Side-chain replacements in a minibinder against an Alloalcanivorax zinc resistance-associated protein

The target is a zinc resistance-associated protein from Alloalcanivorax, or possibly one domain of it. Its binding site is almost entirely helical and mixes leucines and methionines with many glutamines and several arginines. The structures and binding effects described here are all computed, and none is measured.

Target sequence: MTTVKRLSIAMLMALGVSGTALAQQGPGMAQGDQVDQLDQLVSLSADQKKEMRELMQDSEAKINSKRMEAQELQQSLSSQIGPDYDEDKIRDDAEELGELTGDIAAETVLLQARIQENLTEEQRNTLEERARQQREQMRQMQEQMRQQQGQQQ

Starting binder, 71 residues in two helices: SAFMDEKEEFKREYHERYLQIRREILREYAGDRERQRRELEELERQYQQMLRVFAQMKHLIEFYDFIRGPQ

Predicted structure:
């Protein structure tokens, strides 16, 4: 078996029945638009796509702002590690960091819930099945590649 | 963190296999530049196609895991 054919065999096993359609999507589209990728999998309506983009954009803006504030508090707390520390400042900064962490968790769960609410039950079932199939395909690819490495002398 | 380590390990191992195959083509067809070129082009096309497939599979799995949440 030629070396090129061995690489090709692993790729064919990984693609499965639907893999050719997935492989034809360019890297730029995969990076730029999660909503379009979801649409290709579960067939979103125009209204669902618009709502999804708004949900993700609004949540990202809120979470990113809070993460920046949390990072500043973490740096402030790190600067207190030393003999000239201020206990009241440590406790106050840690309390504020805890509130930000809670806010980020809430916004994350709300985004997840709103995405699920925007999908129909049929679309949610399709997404679950596709994710399960691809997870299984990835496991098979990893196992096959490790077996081939063990067989190479 | 362990999940990310396994995914990075697969990509690294696949890249190393690609490089090994590339070196073998260069050596095996050193006397036939037209065939060497065709074999290298086919290898590159297959490698890039697999990288796209792997990225899309990983993206879907990560997106579904995200919206589902921690069990």
């Amino acid at each position: 078996m030629t070396t090129v054919k061995r690489l090709s065999i692993a790729m064919l096993m990984a693609l499965g029945v639907s893999g050719t359609a997935l492989a034809q999507q360019g890297p730029g589209m995969a990076q730029g638009d999660q909503v379009d990728q979801l649409d290709q999998l579960v067939s979103l309506s125009a209204d669902q796509k618009k709502e999804m983009r708004e949900l993700m954009q609004d949540s990202e803006a809120k979470i990113n702002s809070k993460r920046m504030e949390a990072q500043e508090l973490q740096q402030s707390l790190s600067s207190q590690i030393g003999p000239d520390y201020d206990e009241d400042k440590i406790r106050d900064d840690a309390e504020e960091l805890g509130e930000l962490t809670g806010d980020i968790a809430a916004e994350t769960v709300l985004l997840q819930a709103r995405i699920q609410e925007n999908l129909t039950e049929e679309q949610r079932n399709t997404l679950e099945e596709r994710a399960r199939q691809q997870r299984e395909q990835m496991r098979q690819m990893q196992e096959q590649m490790r077996q081939q490495q063990g067989q190479q002398q | 963190s362990a999940f990310m380590d396994e995914k990075e390990e697969f990509k690294r191992e696949y890249h190393e296999r690609y490089l090994q195959i590339r070196r073998e083509i260069l050596r095996e067809y050193a006397g036939d530049r037209e065939r060497q070129r065709r074999e290298l082009e086919e290898l590159e096309r297959q490698y890039q196609q697999m990288l796209r497939v792997f990225a899309q599979m990983k993206h879907l799995i990560e997106f579904y895991d995200f919206i589902r949440g921690p069990q």

Each trial modifies the reference, meaning the best design so far, and is compared with it. Residues belong to the binder unless labelled as the target's.

Trial 1 changes Phe3 to Trp and Leu60 to Gln. Phe3, in the first helix, has no steady target contact, while Leu60, in the second, packs against target Leu41, Arg130 and Gln134. Predicted affinity after these replacements is reduced. Trp3 grazes target Arg135 and Met138, and Gln60 trades the leucine's packing for a hydrogen bond to target Gln134. That may be a poor exchange, though this trial cannot separate the two replacements.

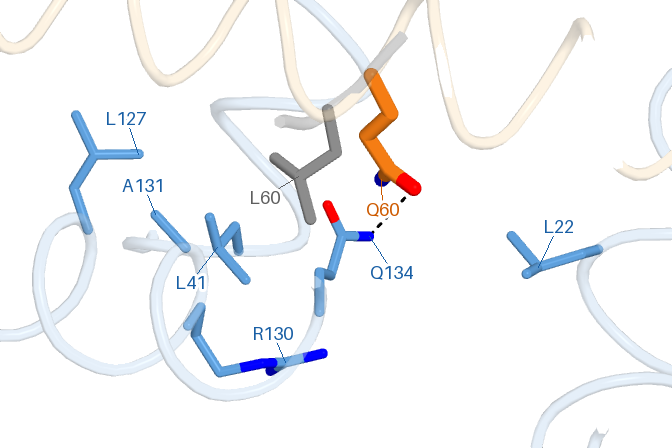
Leu60 to Gln near target Leu41, Arg130 and Gln134, with the old side chain gray, the new one orange and target residues blue. Only one of the repeated predictions is pictured each time, with dashes for its possible hydrogen bonds; the text counts only contacts that most of the models share.

Trial 2 changes Tyr64 to Asn and Gly69 to Arg. Tyr64 lies against target Leu127, Glu128 and Ala131, and Gly69, in the tail, only brushes target Gln112. This binder's predicted association is favored over the starting design's, so it becomes the reference. Asn64 keeps the contacts with target Leu127 and Ala131, Arg69 makes a backbone hydrogen bond to target Gln112, and Phe63 now reaches target Leu127. A smaller residue at 64 may let the helix settle closer, or the tail may be better anchored.

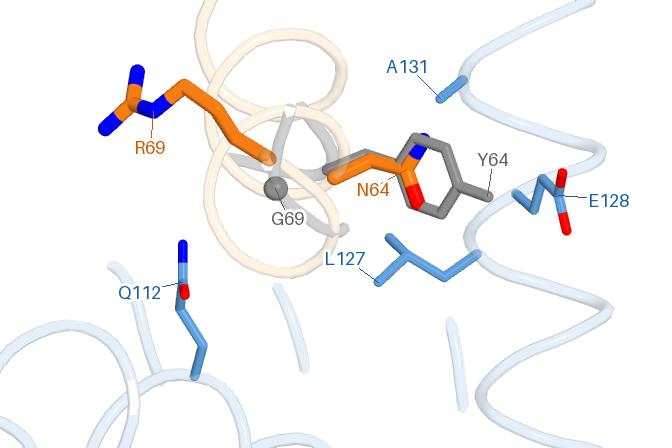
Tyr64 to Asn and Gly69 to Arg, with target Gln112, Leu127, Glu128 and Ala131.

Trial 3 changes Phe3 to Trp and Asn64 to Phe. In the new reference, Phe3 rests on target Arg135 and Met138, and Asn64 on target Leu127 and Ala131. Introducing the pair sharply lowers predicted affinity. No reliable bound arrangement emerges, so there are no new contacts to read. Returning a ring to position 64 is one possible cause.

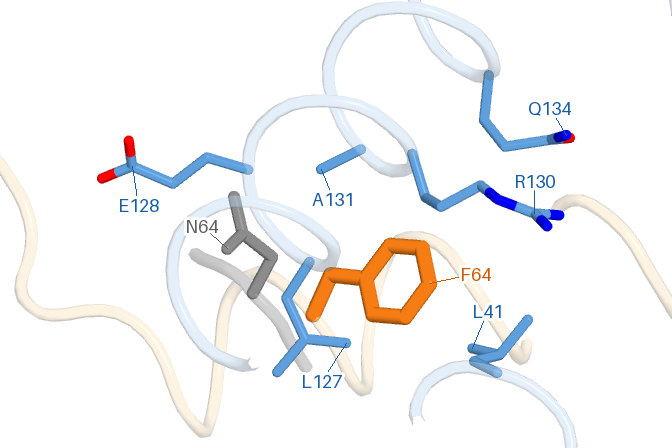
Asn64 to Phe, with target Leu127, Glu128 and Ala131.

Trial 4 changes Phe3 to Trp and Arg68 to Leu. Phe3 again starts against target Arg135 and Met138, while Arg68 forms a salt bridge with target Glu128 and a hydrogen bond to the backbone of target Arg124. The binder is predicted to underperform the reference by a wide margin. Its placement is uncertain, but a leucine side chain can make neither polar interaction, which could account for the loss.

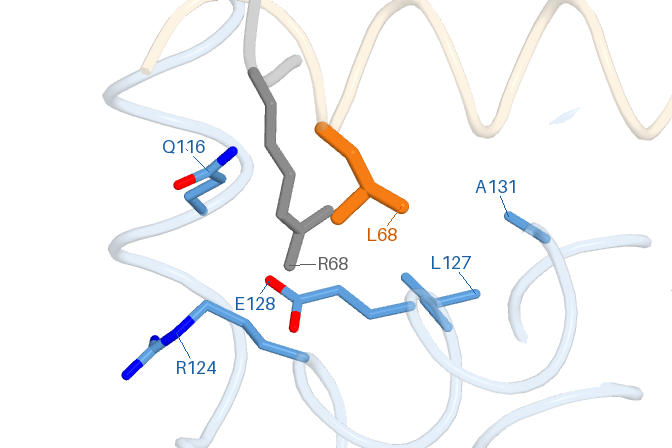
Arg68 to Leu, with target Arg124, Leu127 and Glu128.

Trial 5 changes Phe66 to Tyr and Ile67 to Leu. Phe66 packs against target Thr108, Leu111 and Gln112, and Ile67 against target Ile115 and Gln116. Computed affinity goes down. Both positions keep their backbone hydrogen bonds, but Tyr66 packs only against target Gln112 and Leu67 only against target Ile115. This patch seems sensitive to shape, even to an added hydroxyl or a shifted branch.

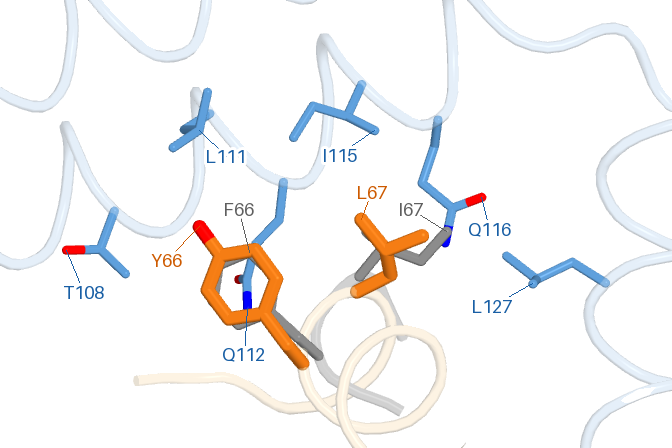
Phe66 to Tyr and Ile67 to Leu, with target Thr108, Leu111, Gln112, Ile115 and Gln116.

Trial 6 changes Tyr14 to Phe and Leu60 to Glu. Tyr14 touches target Leu7 and Met145, and Leu60 sits among target Leu41, Leu127, Arg130, Ala131 and Gln134. Predicted association is strongly disfavored relative to the reference, and the binder has no dependable position. Burying a charge among those leucines is probably more costly than removing a hydroxyl at 14, even with a target arginine nearby.

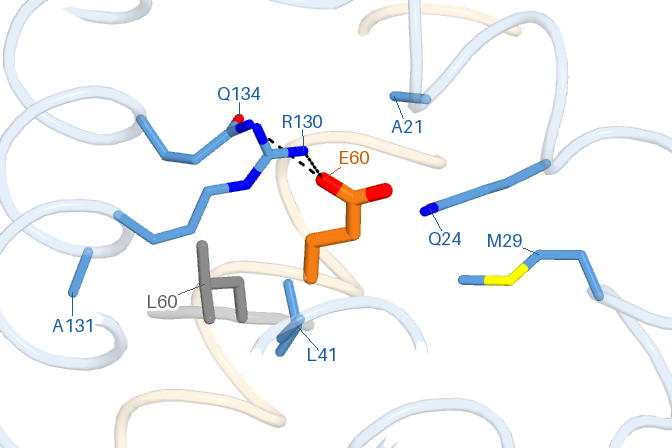
Leu60 to Glu, with target Leu41, Arg130, Ala131 and Gln134.

Trial 7 changes Leu60 to Met and Asn64 to Phe. These residues lie one helical turn apart, and both touch target Leu127 and Ala131. The replacements greatly lower modelled affinity and leave the complex poorly defined. Methionine is still hydrophobic, and because Phe64 accompanies it, we cannot tell whether it would be tolerated alone.

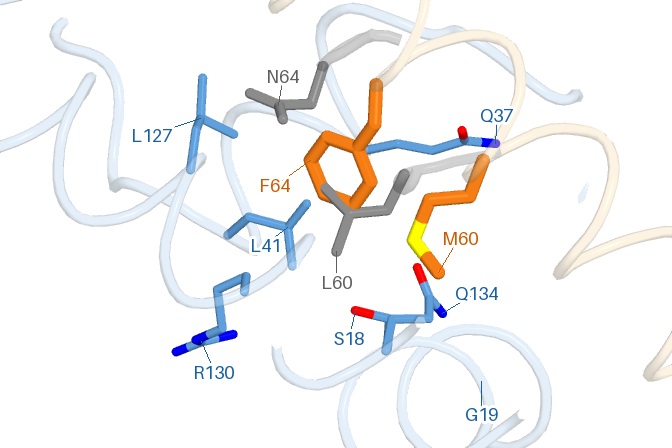
Leu60 to Met and Asn64 to Phe, with target Leu41, Leu127, Arg130 and Gln134.

Trial 8 changes Gln56 to His and Phe63 to Ile. Gln56 contacts target Leu22, while Phe63 spans target Leu38, Met56 and Leu127. The variant is expected to perform far below the reference, with no convincing bound structure. Isoleucine may be too short to bridge those three hydrophobic residues, although the histidine could also contribute.

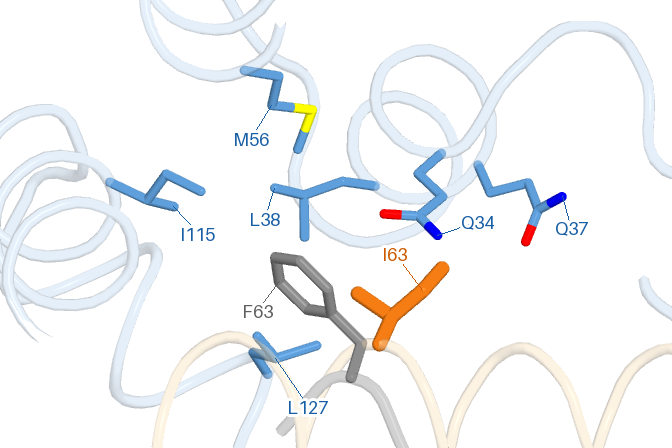
Phe63 to Ile, with target Leu38, Met56 and Leu127.

Trial 9 changes Gln49 to His and Arg68 to Tyr. Gln49 hardly reaches target Gly19, whereas Arg68 holds target Glu128 and the backbone of target Arg124. Predicted affinity is reduced. His49 makes only glancing contacts. Tyr68 packs against target Gln116 and Glu128 and hydrogen-bonds to the latter, but the salt bridge and backbone bond are gone. As with leucine, the missing positive charge is a plausible cause.

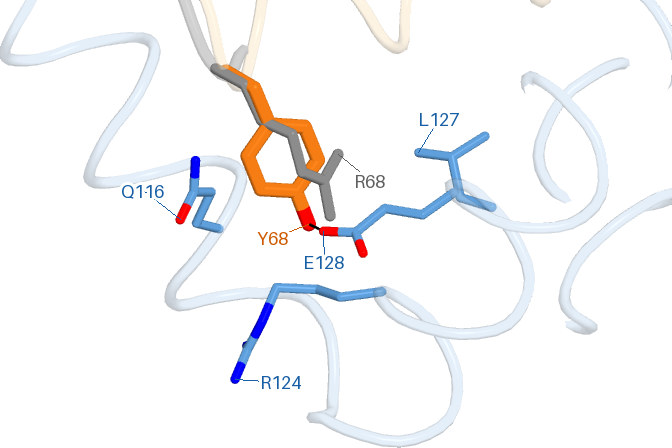
Arg68 to Tyr, with target Gln116, Arg124 and Glu128.

Trial 10 changes Glu28 to Lys and Ile67 to Val. Glu28 hydrogen-bonds to target Thr3, and Ile67 lies against target Ile115 and Gln116. Modelled association is heavily disfavored, and no trustworthy pose is found. Reversing the charge could break the hydrogen bond, and valine offers one carbon fewer for packing, so either might be responsible.

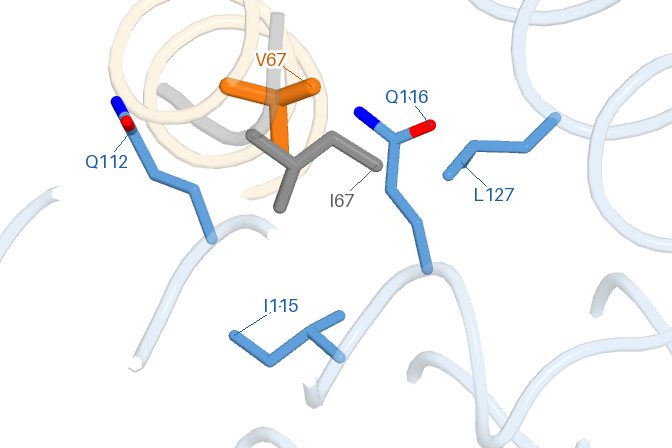
Ile67 to Val, laid onto the earlier design's pose, with target Ile115 and Gln116.

Trial 11 changes Phe3 to Trp alone, where the phenyl ring meets target Arg135 and Met138. The replacement raises predicted affinity, and this design becomes the reference. Trp3 has the same partners, and Phe10 gains contact with target Met138, although Arg17 and Ile21 lose some contacts. The broader ring probably covers the arginine and methionine better. The losses in trials 1, 3 and 4 therefore likely come from the replacements that accompany Trp3.

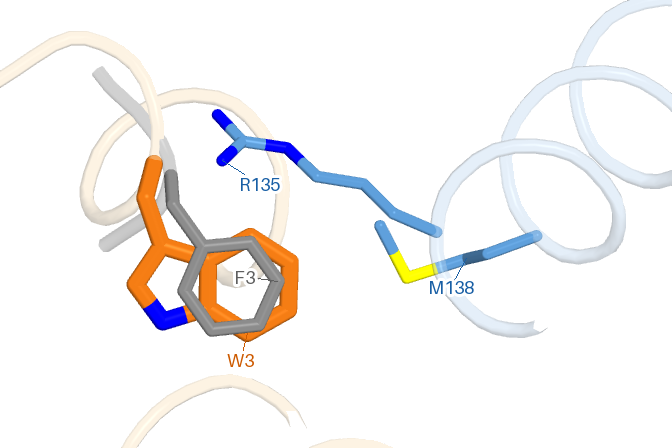
Phe3 to Trp, with target Arg135 and Met138.

Trial 12 changes Leu60 to Gln alone. Here the leucine packs against target Leu41, Arg130, Ala131 and Gln134. The binder is predicted to fall far short of the reference and cannot be placed reliably. This isolates position 60 and, in line with trials 1 and 6, suggests that the pocket needs a nonpolar occupant.

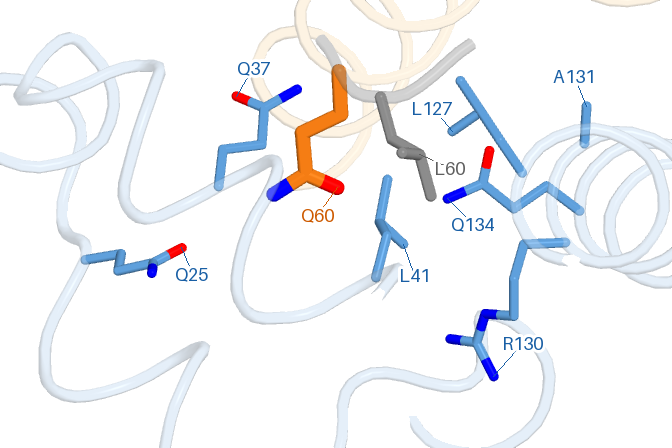
Leu60 to Gln, with target Leu41, Arg130, Ala131 and Gln134.

Trial 13 changes Tyr14 to Phe and Arg17 to Phe. Tyr14 touches target Leu7, Met11 and Met145, and Arg17 hydrogen-bonds to target Gln152. Predicted affinity improves, and both replacements are carried into the reference. Phe14 retains only target Met145, but Phe17 lies against target Leu7, Met145, Gln148 and Gln149. That wider packing may outweigh the lost hydrogen bond, though neither replacement is tested alone.

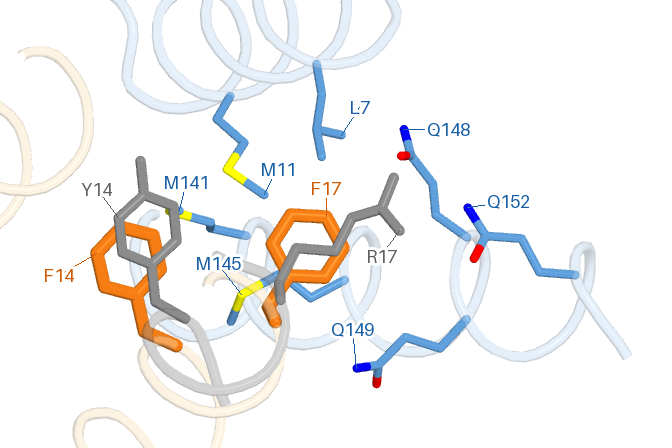
Tyr14 to Phe and Arg17 to Phe, with target Leu7, Met11, Met145, Gln148, Gln149 and Gln152.

Trial 14 changes Glu16 to Gln, at a position that just skims target Gln149. Computed association is on par with the reference, which stays as it is. Gln16 makes the same faint contact, so the charge at this edge of the interface appears to matter little.

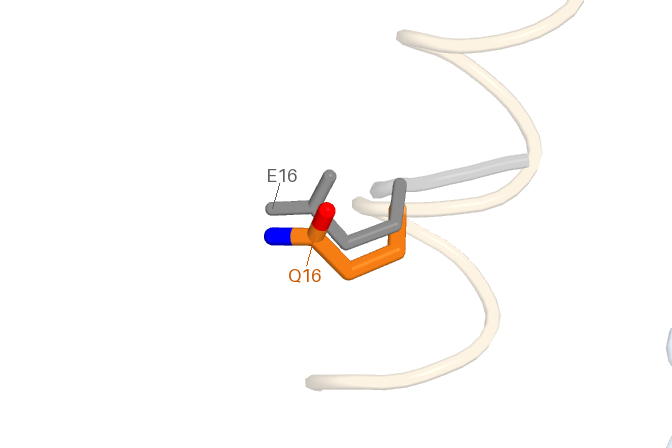
Glu16 to Gln, with no target residue close enough to be drawn.

Trial 15 changes Asn64 to Phe alone, beside target Leu127 and Ala131. Introducing the ring lowers predicted affinity a great deal. Phe64 keeps both contacts and adds target Glu128, and Asp65 gains a salt bridge to target Arg135. However, Glu6 loses its salt bridges to target Arg135 and Arg139, and Glu13 stops packing against target Gln142. The bulk may shift the binder enough to loosen the first helix, a reading that also fits trials 2, 3 and 7.

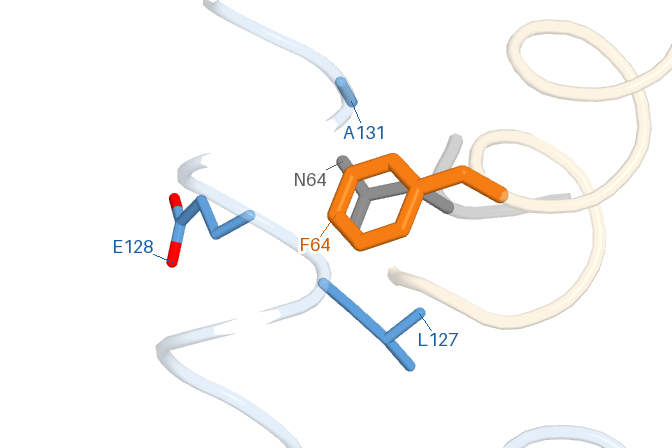
Asn64 to Phe, with target Leu127, Glu128 and Ala131.

Trial 16 changes Glu39 to Ala and Leu43 to Tyr, neither of which has a steady target contact in the reference. The binder is expected to perform much like the reference and is not carried forward. The new residues do not engage the target either, which probably explains the tolerance. Gln20 loses its hydrogen bond to target Gln152 without evident cost.

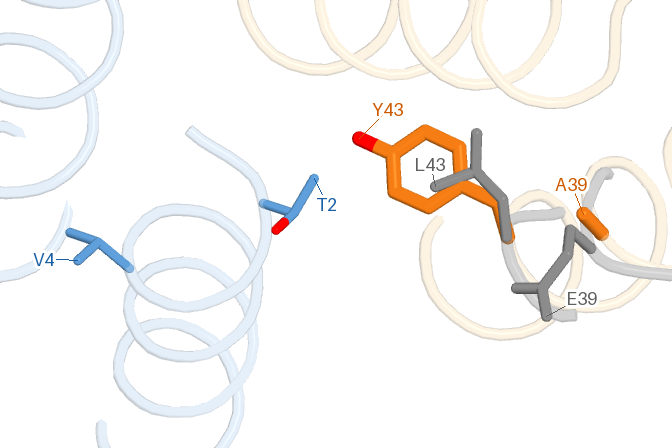
Glu39 to Ala and Leu43 to Tyr, with target Thr2 and Val4.

Trial 17 changes Phe66 to Pro. Phe66 packs against target Leu111 and Gln112 and makes a backbone hydrogen bond to the latter. Predicted affinity is greatly reduced, with no credible bound arrangement. Proline removes the aromatic ring and lacks a backbone NH, so it likely both empties the patch and distorts the end of the helix.

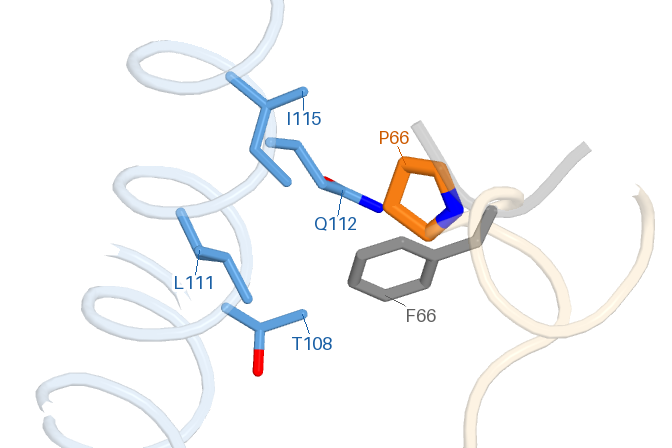
Phe66 to Pro, laid onto the earlier design's pose, with target Leu111 and Gln112.

Trial 18 changes His59 to Phe and Phe63 to Ile. His59 lightly touches target Gln37, while Phe63 reaches target Gln34, Leu38, Met56 and Leu127. Modelled association is strongly disfavored. Phe59 picks up target Gln34, Gln37 and Leu41, but Ile63 holds only target Leu38. Together with trial 8, this points to the lost reach of Phe63, although Ile63 is never tested alone.

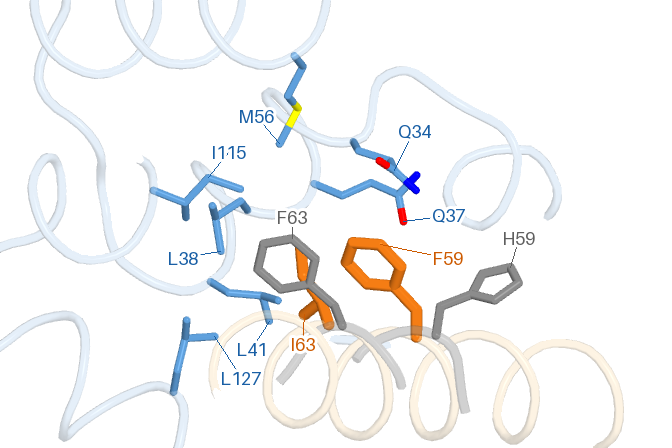
His59 to Phe and Phe63 to Ile, with target Gln34, Gln37, Leu38, Leu41, Met56 and Leu127.

The best design overall comes from trial 13 and carries Trp3, Phe14, Phe17, Asn64 and Arg69. It is predicted to bind far better than the start, with a confidently modelled interface.

Final sequence: SAWMDEKEEFKREFHEFYLQIRREILREYAGDRERQRRELEELERQYQQMLRVFAQMKHLIEFNDFIRRPQ

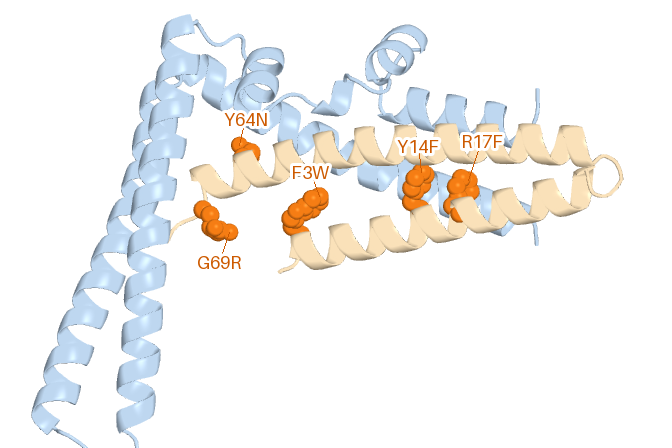
The whole final complex, with the target pale blue, the binder pale orange and side chains that differ from the start as orange spheres.

Along the first helix, the predictions favor aromatic rings against the target's methionine-rich face: Trp3 on target Arg135 and Met138, and phenylalanines at 10, 14 and 17 around target Met145. Glu6, Glu9 and Glu13 pair with target arginines there, though none is varied directly.

On the second helix, they favor nonpolar Leu60 by target Leu41, a ring at 63 reaching target Leu38, Met56 and Leu127, and a small residue such as Asn64 beside target Ala131. Phe66 and Ile67 fit against target Leu111 and Ile115, Arg68 supplies the charge for target Glu128, and backbone bonds from 66, 67 and 69 hold target Gln112 and Gln116. Positions 16, 39 and 43 tolerate the replacements tried. The clearest things to avoid are a polar residue at 60, phenylalanine at 64 and proline at 66. On evidence from paired replacements, the predictions also discourage shrinking 63, reshaping 67 and removing the charge at 68.